The target was an Actinomycetes protein of the polyketide cyclase / dehydrase and lipid transport family. Its site comprised a largely hydrophobic helical face and neighbouring loops, one with backbone available for hydrogen bonding.

Target sequence, possibly one domain of the protein: MASFTAGKHAEAVVRASQQEIWDVLRDPDLMARFTPFLQSITETRSGEGGGETVHWVWQMTGLDVPGIDLKPRFTEKMVFAEPDRIDFTHDPPTDAGAKAEKASVEGWYELSPADDVEPGATNLVIDLQITVDLPVPKVAGGVVRTAMARVVDQMGDRFSANLLKHLGTTQV

Starting minibinder of 69 residues: RRRYSREEVRENLRELAEERVREYLPPDSRVIEAKAELEREGDEEYISAAVLVESPNGYSIWLFEFYLD

Here is the predicted structure of the unmutated complex.
Amino acid sequence: MASFTAGKHAEAVVRASQQEIWDVLRDPDLMARFTPFLQSITETRSGEGGGETVHWVWQMTGLDVPGIDLKPRFTEKMVFAEPDRIDFTHDPPTDAGAKAEKASVEGWYELSPADDVEPGATNLVIDLQITVDLPVPKVAGGVVRTAMARVVDQMGDRFSANLLKHLGTTQV
Amino acid sequence: RRRYSREEVRENLRELAEERVREYLPPDSRVIEAKAELEREGDEEYISAAVLVESPNGYSIWLFEFYLD
């Protein structure tokens, strides 16, 4: 069993209001539709009153290793600071046992005014890392890292294109 | 049918791995990267290989072993 991490850091100035972008990022159905290799995101809530914890269960595809049943599914604790920031960290069910989650994502999205670049525009910063545990031989290590980087880049590129199309806008 | 000396095999490990996997690939896929190493387990020598393949639906990593001669 070996652990592999791939990261993505991206910045853009989008010709849309901060709230318009927030409404997409906050919507698990839109996030799944706009991102390739992301089959579904399901939101769950636990706790009561003002102390509720929000989890997103992410189901991914896009990477197959013949002979290994790999359909990454992972549970993320989501912290929303509307309309400025979303943080997510791995928070798997405590009773997972032998079905422990083999993948996770850590990161954040941040939105801020970009009026210094163009009035009414928004800075969008995305920073995340995906980690996957795989039972592969050492010779496969570099190949796995290349695959993960390709998946992450394609997810980011197509998400960006889909976001702009949905908002009917462009970036600066 | 091409045959290689042991030295040629060691120098062409990546190409041999790619050739082996192409027999199984669908026509709309392509090899992105291949790695192969000569391994020894007891008295046996074999090639351990990993090949990254891109298709319209995503990526796959093919893991296999094959013996010399």

All structures were modelled, so every effect on binding described here is a prediction rather than a measurement.

The binder presented three strands to the site. The first two lay against the target helix around V139, V143 and A147, while the third also paired with the target backbone at G62 and D64. Each trial made substitutions in the running best, initially the starting design.

Trial 1 introduced I32V+A50V+Y59F. Binder I32 had grazed target R150, A50 had sat against target V139, A140 and V143, and Y59 had hydrogen-bonded to target Q154. Predicted affinity fell sharply. F59 kept the backbone pairing and reached target F37 but lost the bond to Q154, while V50 lost target V139. Either the missing hydroxyl or the added bulk at position 50 may have been costly.

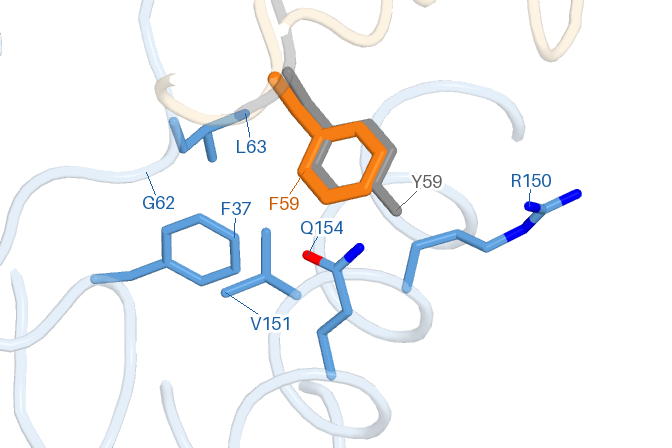
Y59F near target F37, R150 and Q154, with the old side chain gray, the new one orange and target residues blue. Throughout, dashed lines are the polar contacts of just the one model drawn; a bond that most other predictions lack is treated as absent in the text.

In trial 2, K35R+A50I+L52T altered residues facing the target helix: K35 and A50 had both touched target V143, and L52 had covered target T146 and A147. The variant scored far below the running best. It could not be placed reliably, though crowding by isoleucine and reduced hydrophobic cover from threonine were plausible causes.

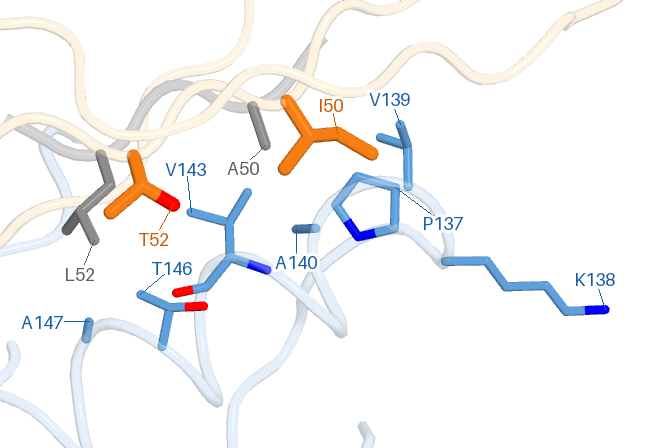
A50I+L52T laid onto the earlier pose, beside target V139, V143 and A147.

Trial 3, K35L+A50V+I61F, changed three neighbours of target V143, of which I61 had also nestled among target L63, V144 and A147. A large fall in predicted affinity followed, and no dependable pose emerged. Valine and phenylalanine may have been too large for spaces fitted by alanine and isoleucine.

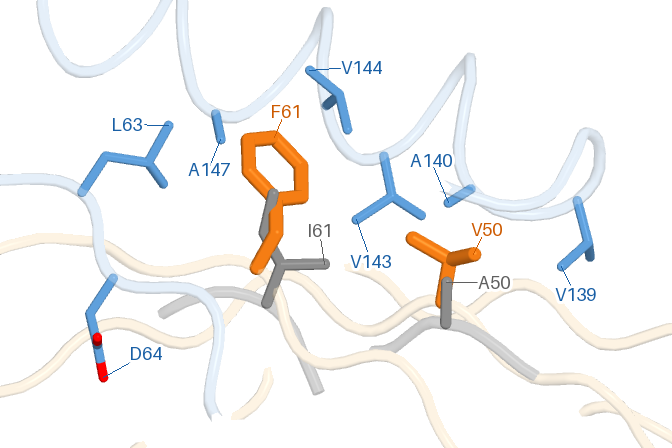
I61F+A50V superimposed on the earlier pose, with target L63, A140 and V143.

Trial 4 combined E33G+K35R+I61T. All three original residues had contacted target V143, and E33 had hydrogen-bonded to target T146. Predicted affinity fell steeply. The binder shifted, and G33 made no stable contact. T61 still paired with target D64 but packed only against target V143, suggesting that backbone pairing could not make up for lost side-chain contacts.

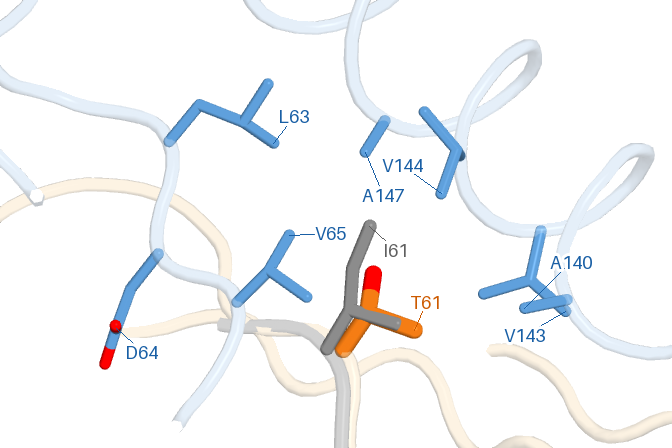
I61T among target L63, D64, V143 and V144.

With S48H+L52Y+S60A, trial 5 replaced a serine at the fringe of target P137 and V139, the leucine over target T146 and A147, and a serine resting on target D64. This design scored well below the running best. Its placement was uncertain; one possibility was that tyrosine fitted the helical surface less well than leucine.

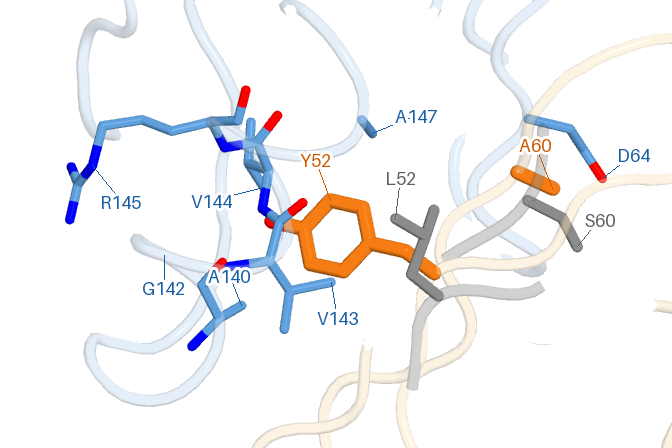
L52Y+S60A overlaid on the earlier pose, near target D64, V143 and A147.

Trial 6 tested S48D+A50L+Y59F, where S48 had brushed target P137, A50 had faced target A140, and Y59 had bonded to target Q154. Predicted affinity fell markedly, leaving no trustworthy model of the complex. As in trial 1, a larger residue 50 accompanied loss of the tyrosine hydroxyl, so these two suspected causes could not be separated.

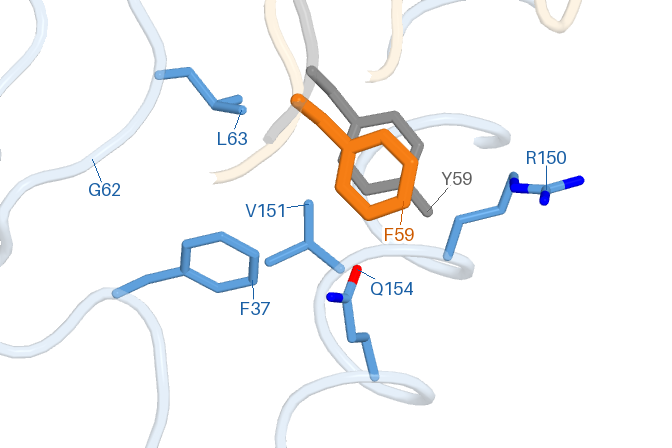
Y59F beside target G62, V151 and Q154.

In trial 7, the substitutions were A50R+Y59S+S60E. A50 had occupied the patch around target A140, Y59 had lain on target R150 and V151, and S60 had adjoined target D64. The result scored far below the running best. No pose was secure, but the chemistry suggested several liabilities: charge on a nonpolar patch, loss of an aromatic ring, and a carboxylate beside the target's aspartate.

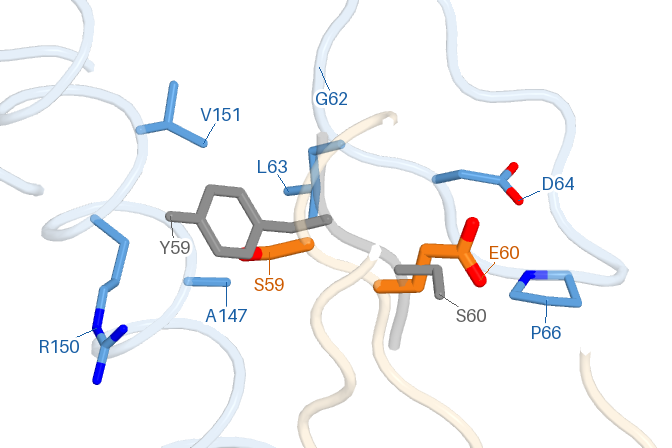
Y59S+S60E laid onto the earlier pose, with target D64, R150 and V151.

Trial 8 applied S48Y+Y59T+I61F to the serine near target P137 and to both residues that paired with the backbone of target D64. Predicted affinity fell by a wide margin, and the binding geometry was unresolved. The new residues could in principle still pair, so poorer side-chain fit seemed the likelier explanation.

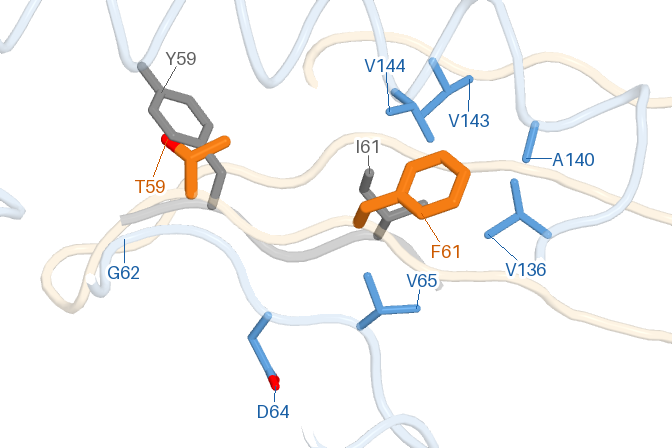
I61F+Y59T placed on the earlier pose, near target G62, D64 and V144.

Trial 9, N57P+G58P+S60I, concerned the entry to the third strand. N57 and G58 had lightly touched target F37 and G62, and S60 had met target D64. The variant scored much below the running best. Both prolines packed against the target and I60 reached target P66, but binder Y59 lost its backbone hydrogen bond to target G62. The rigid prolines may have distorted the strand, outweighing the added packing.

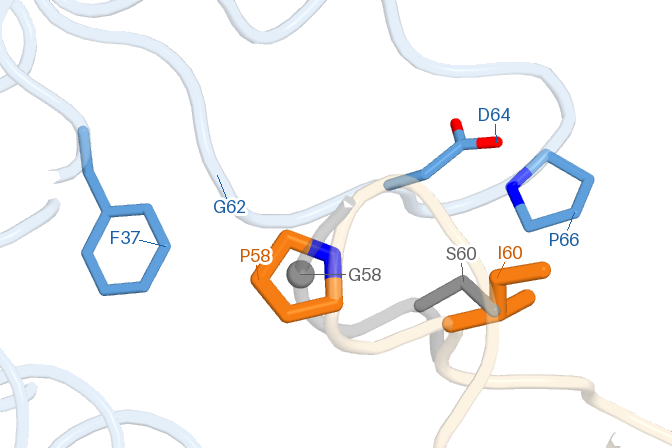
G58P+S60I with target F37, G62, D64 and P66.

E33G+S48V+L52T made up trial 10. E33 and L52 had both contacted target T146, while S48 had skimmed target P137 and V139. Predicted affinity fell heavily. Without a reliable pose the cause remained tentative, but shortening both partners of T146 probably removed useful contact with the helix.

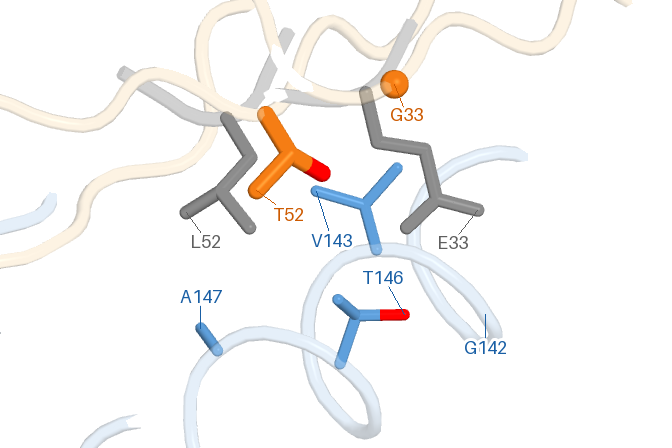
L52T+E33G superimposed on the earlier pose, beside target V143, T146 and A147.

Trial 11 brought in A50I+L52D+N57T. A50 and L52 had lain along the target helix from V139 to A147, whereas N57 had only grazed target G62. The design scored far below the running best and had no well-defined placement. Burying aspartate where leucine had been would be expected to cost energy, and isoleucine may have crowded the helix.

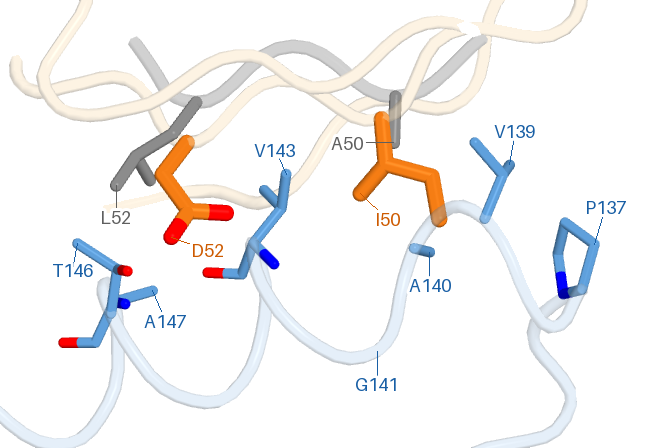
A50I+L52D overlaid on the earlier pose, with target A140, V143 and A147.

Trial 12 introduced E37A+S48E+A49V. Binder E37 had rested on target V139, which S48 and A49 had touched only lightly. Predicted affinity rose, and all three substitutions were carried forward. A37 retained target V139, E48 packed against target P137 and V139, and V49 made no persistent contact. The methylenes of glutamate may have covered this nonpolar edge better than serine, with E37A removing a nearby like charge, although no substitution was tested alone.

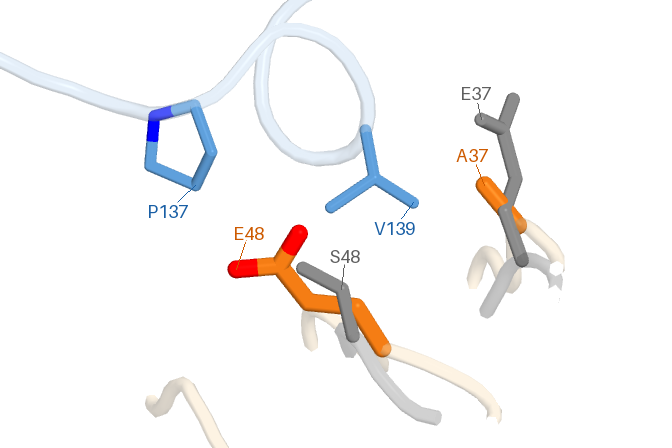
S48E+E37A beside target P137 and V139.

Trial 13 added A36Y+Y59N+I61A to the new running best. A36 had been marginal to target V139, Y59 had lain across target R150, V151 and Q154, and I61 had contacted target L63, V65, V143 and V144. Predicted affinity fell sharply, with no credible pose. Shrinking both third-strand residues probably stripped away much of the packing between the target's loop and helix.

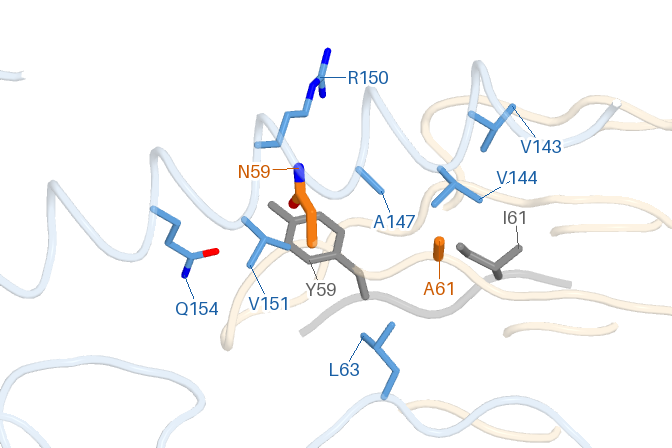
Y59N+I61A among target L63, V144, R150 and Q154.

In trial 14, A50F+L52K+S60T replaced the alanine facing target A140, the leucine on target V143, T146 and A147, and the serine beside target D64. It scored well below the running best. The new contacts could not be established, but a bulky ring at 50 and a charge at 52 seemed ill suited to close, nonpolar packing.

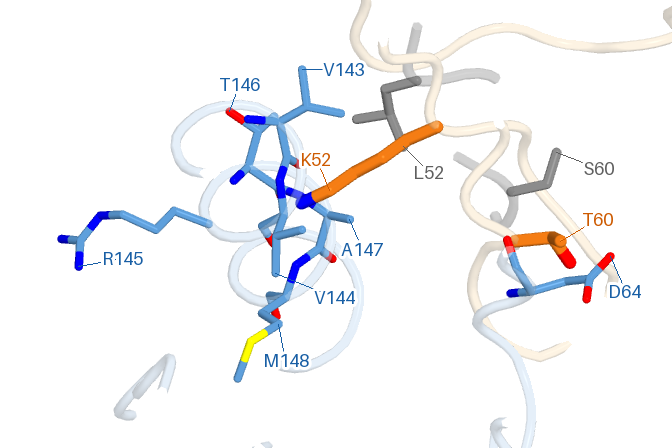
S60T+L52K laid onto the earlier pose, near target D64, T146 and A147.

Trial 15 combined E11A+L25V+K35R. E11, in the binder's helix, and L25, in a loop, had made no lasting target contact, while K35 had leaned on target V143. The variant scored above the running best and replaced it. R35 kept target V143 and added G142, whereas A11 and V25 stayed out of contact. Arginine's broader end may have covered more of the helix, but effects of the other two on the binder's fold could not be excluded. K35R had also appeared in trials 2 and 4, where accompanying substitutions presumably overwhelmed any benefit.

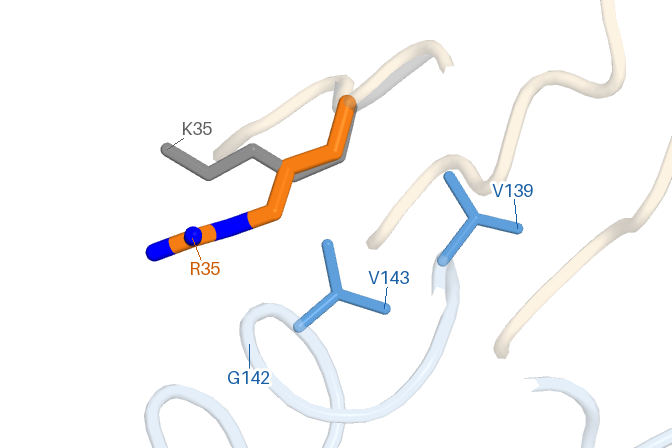
K35R with target V139, G142 and V143.

The best design overall came from trial 15. It carried E11A+L25V+K35R+E37A+S48E+A49V, scored above the starting design and had a confidently modelled interface.

Final sequence: RRRYSREEVRANLRELAEERVREYVPPDSRVIEARAALEREGDEEYIEVAVLVESPNGYSIWLFEFYLD

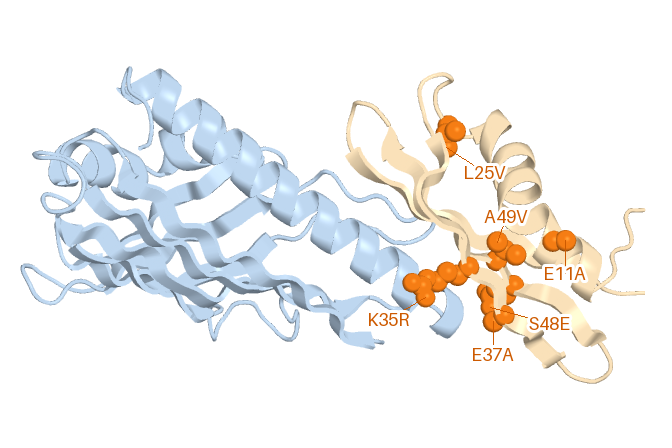
The final complex, with the target pale blue, the binder pale orange and side chains that differ from the start as orange spheres.

Taken together, the predictions favoured a binder that paired a strand with target G62 and D64 while fitting closely against the adjacent helix. The core of that interface was binder Y59, offering a ring for packing and a hydroxyl for target Q154; I61, a branched hydrophobic residue between loop and helix; L52, a nonpolar cover for target V143 to A147; and A50, small enough to allow close approach. Around them, the preferred designs kept E33 bonded to target T146, a small S60 beside target D64, and binder W62 and L63 on target P66 and P137, respectively.

Predicted gains came from sets of substitutions that left this core intact, placing A37 and E48 by target V139 and R35 by target G142. Because substitutions always came in groups, the preference at any one position remained an inference. Within that limit, the predictions argued against enlarging residue 50, putting polar or charged groups at 52, replacing Y59, shrinking I61 or making it aromatic, removing the E33 side chain, and introducing prolines at the entry to the pairing strand.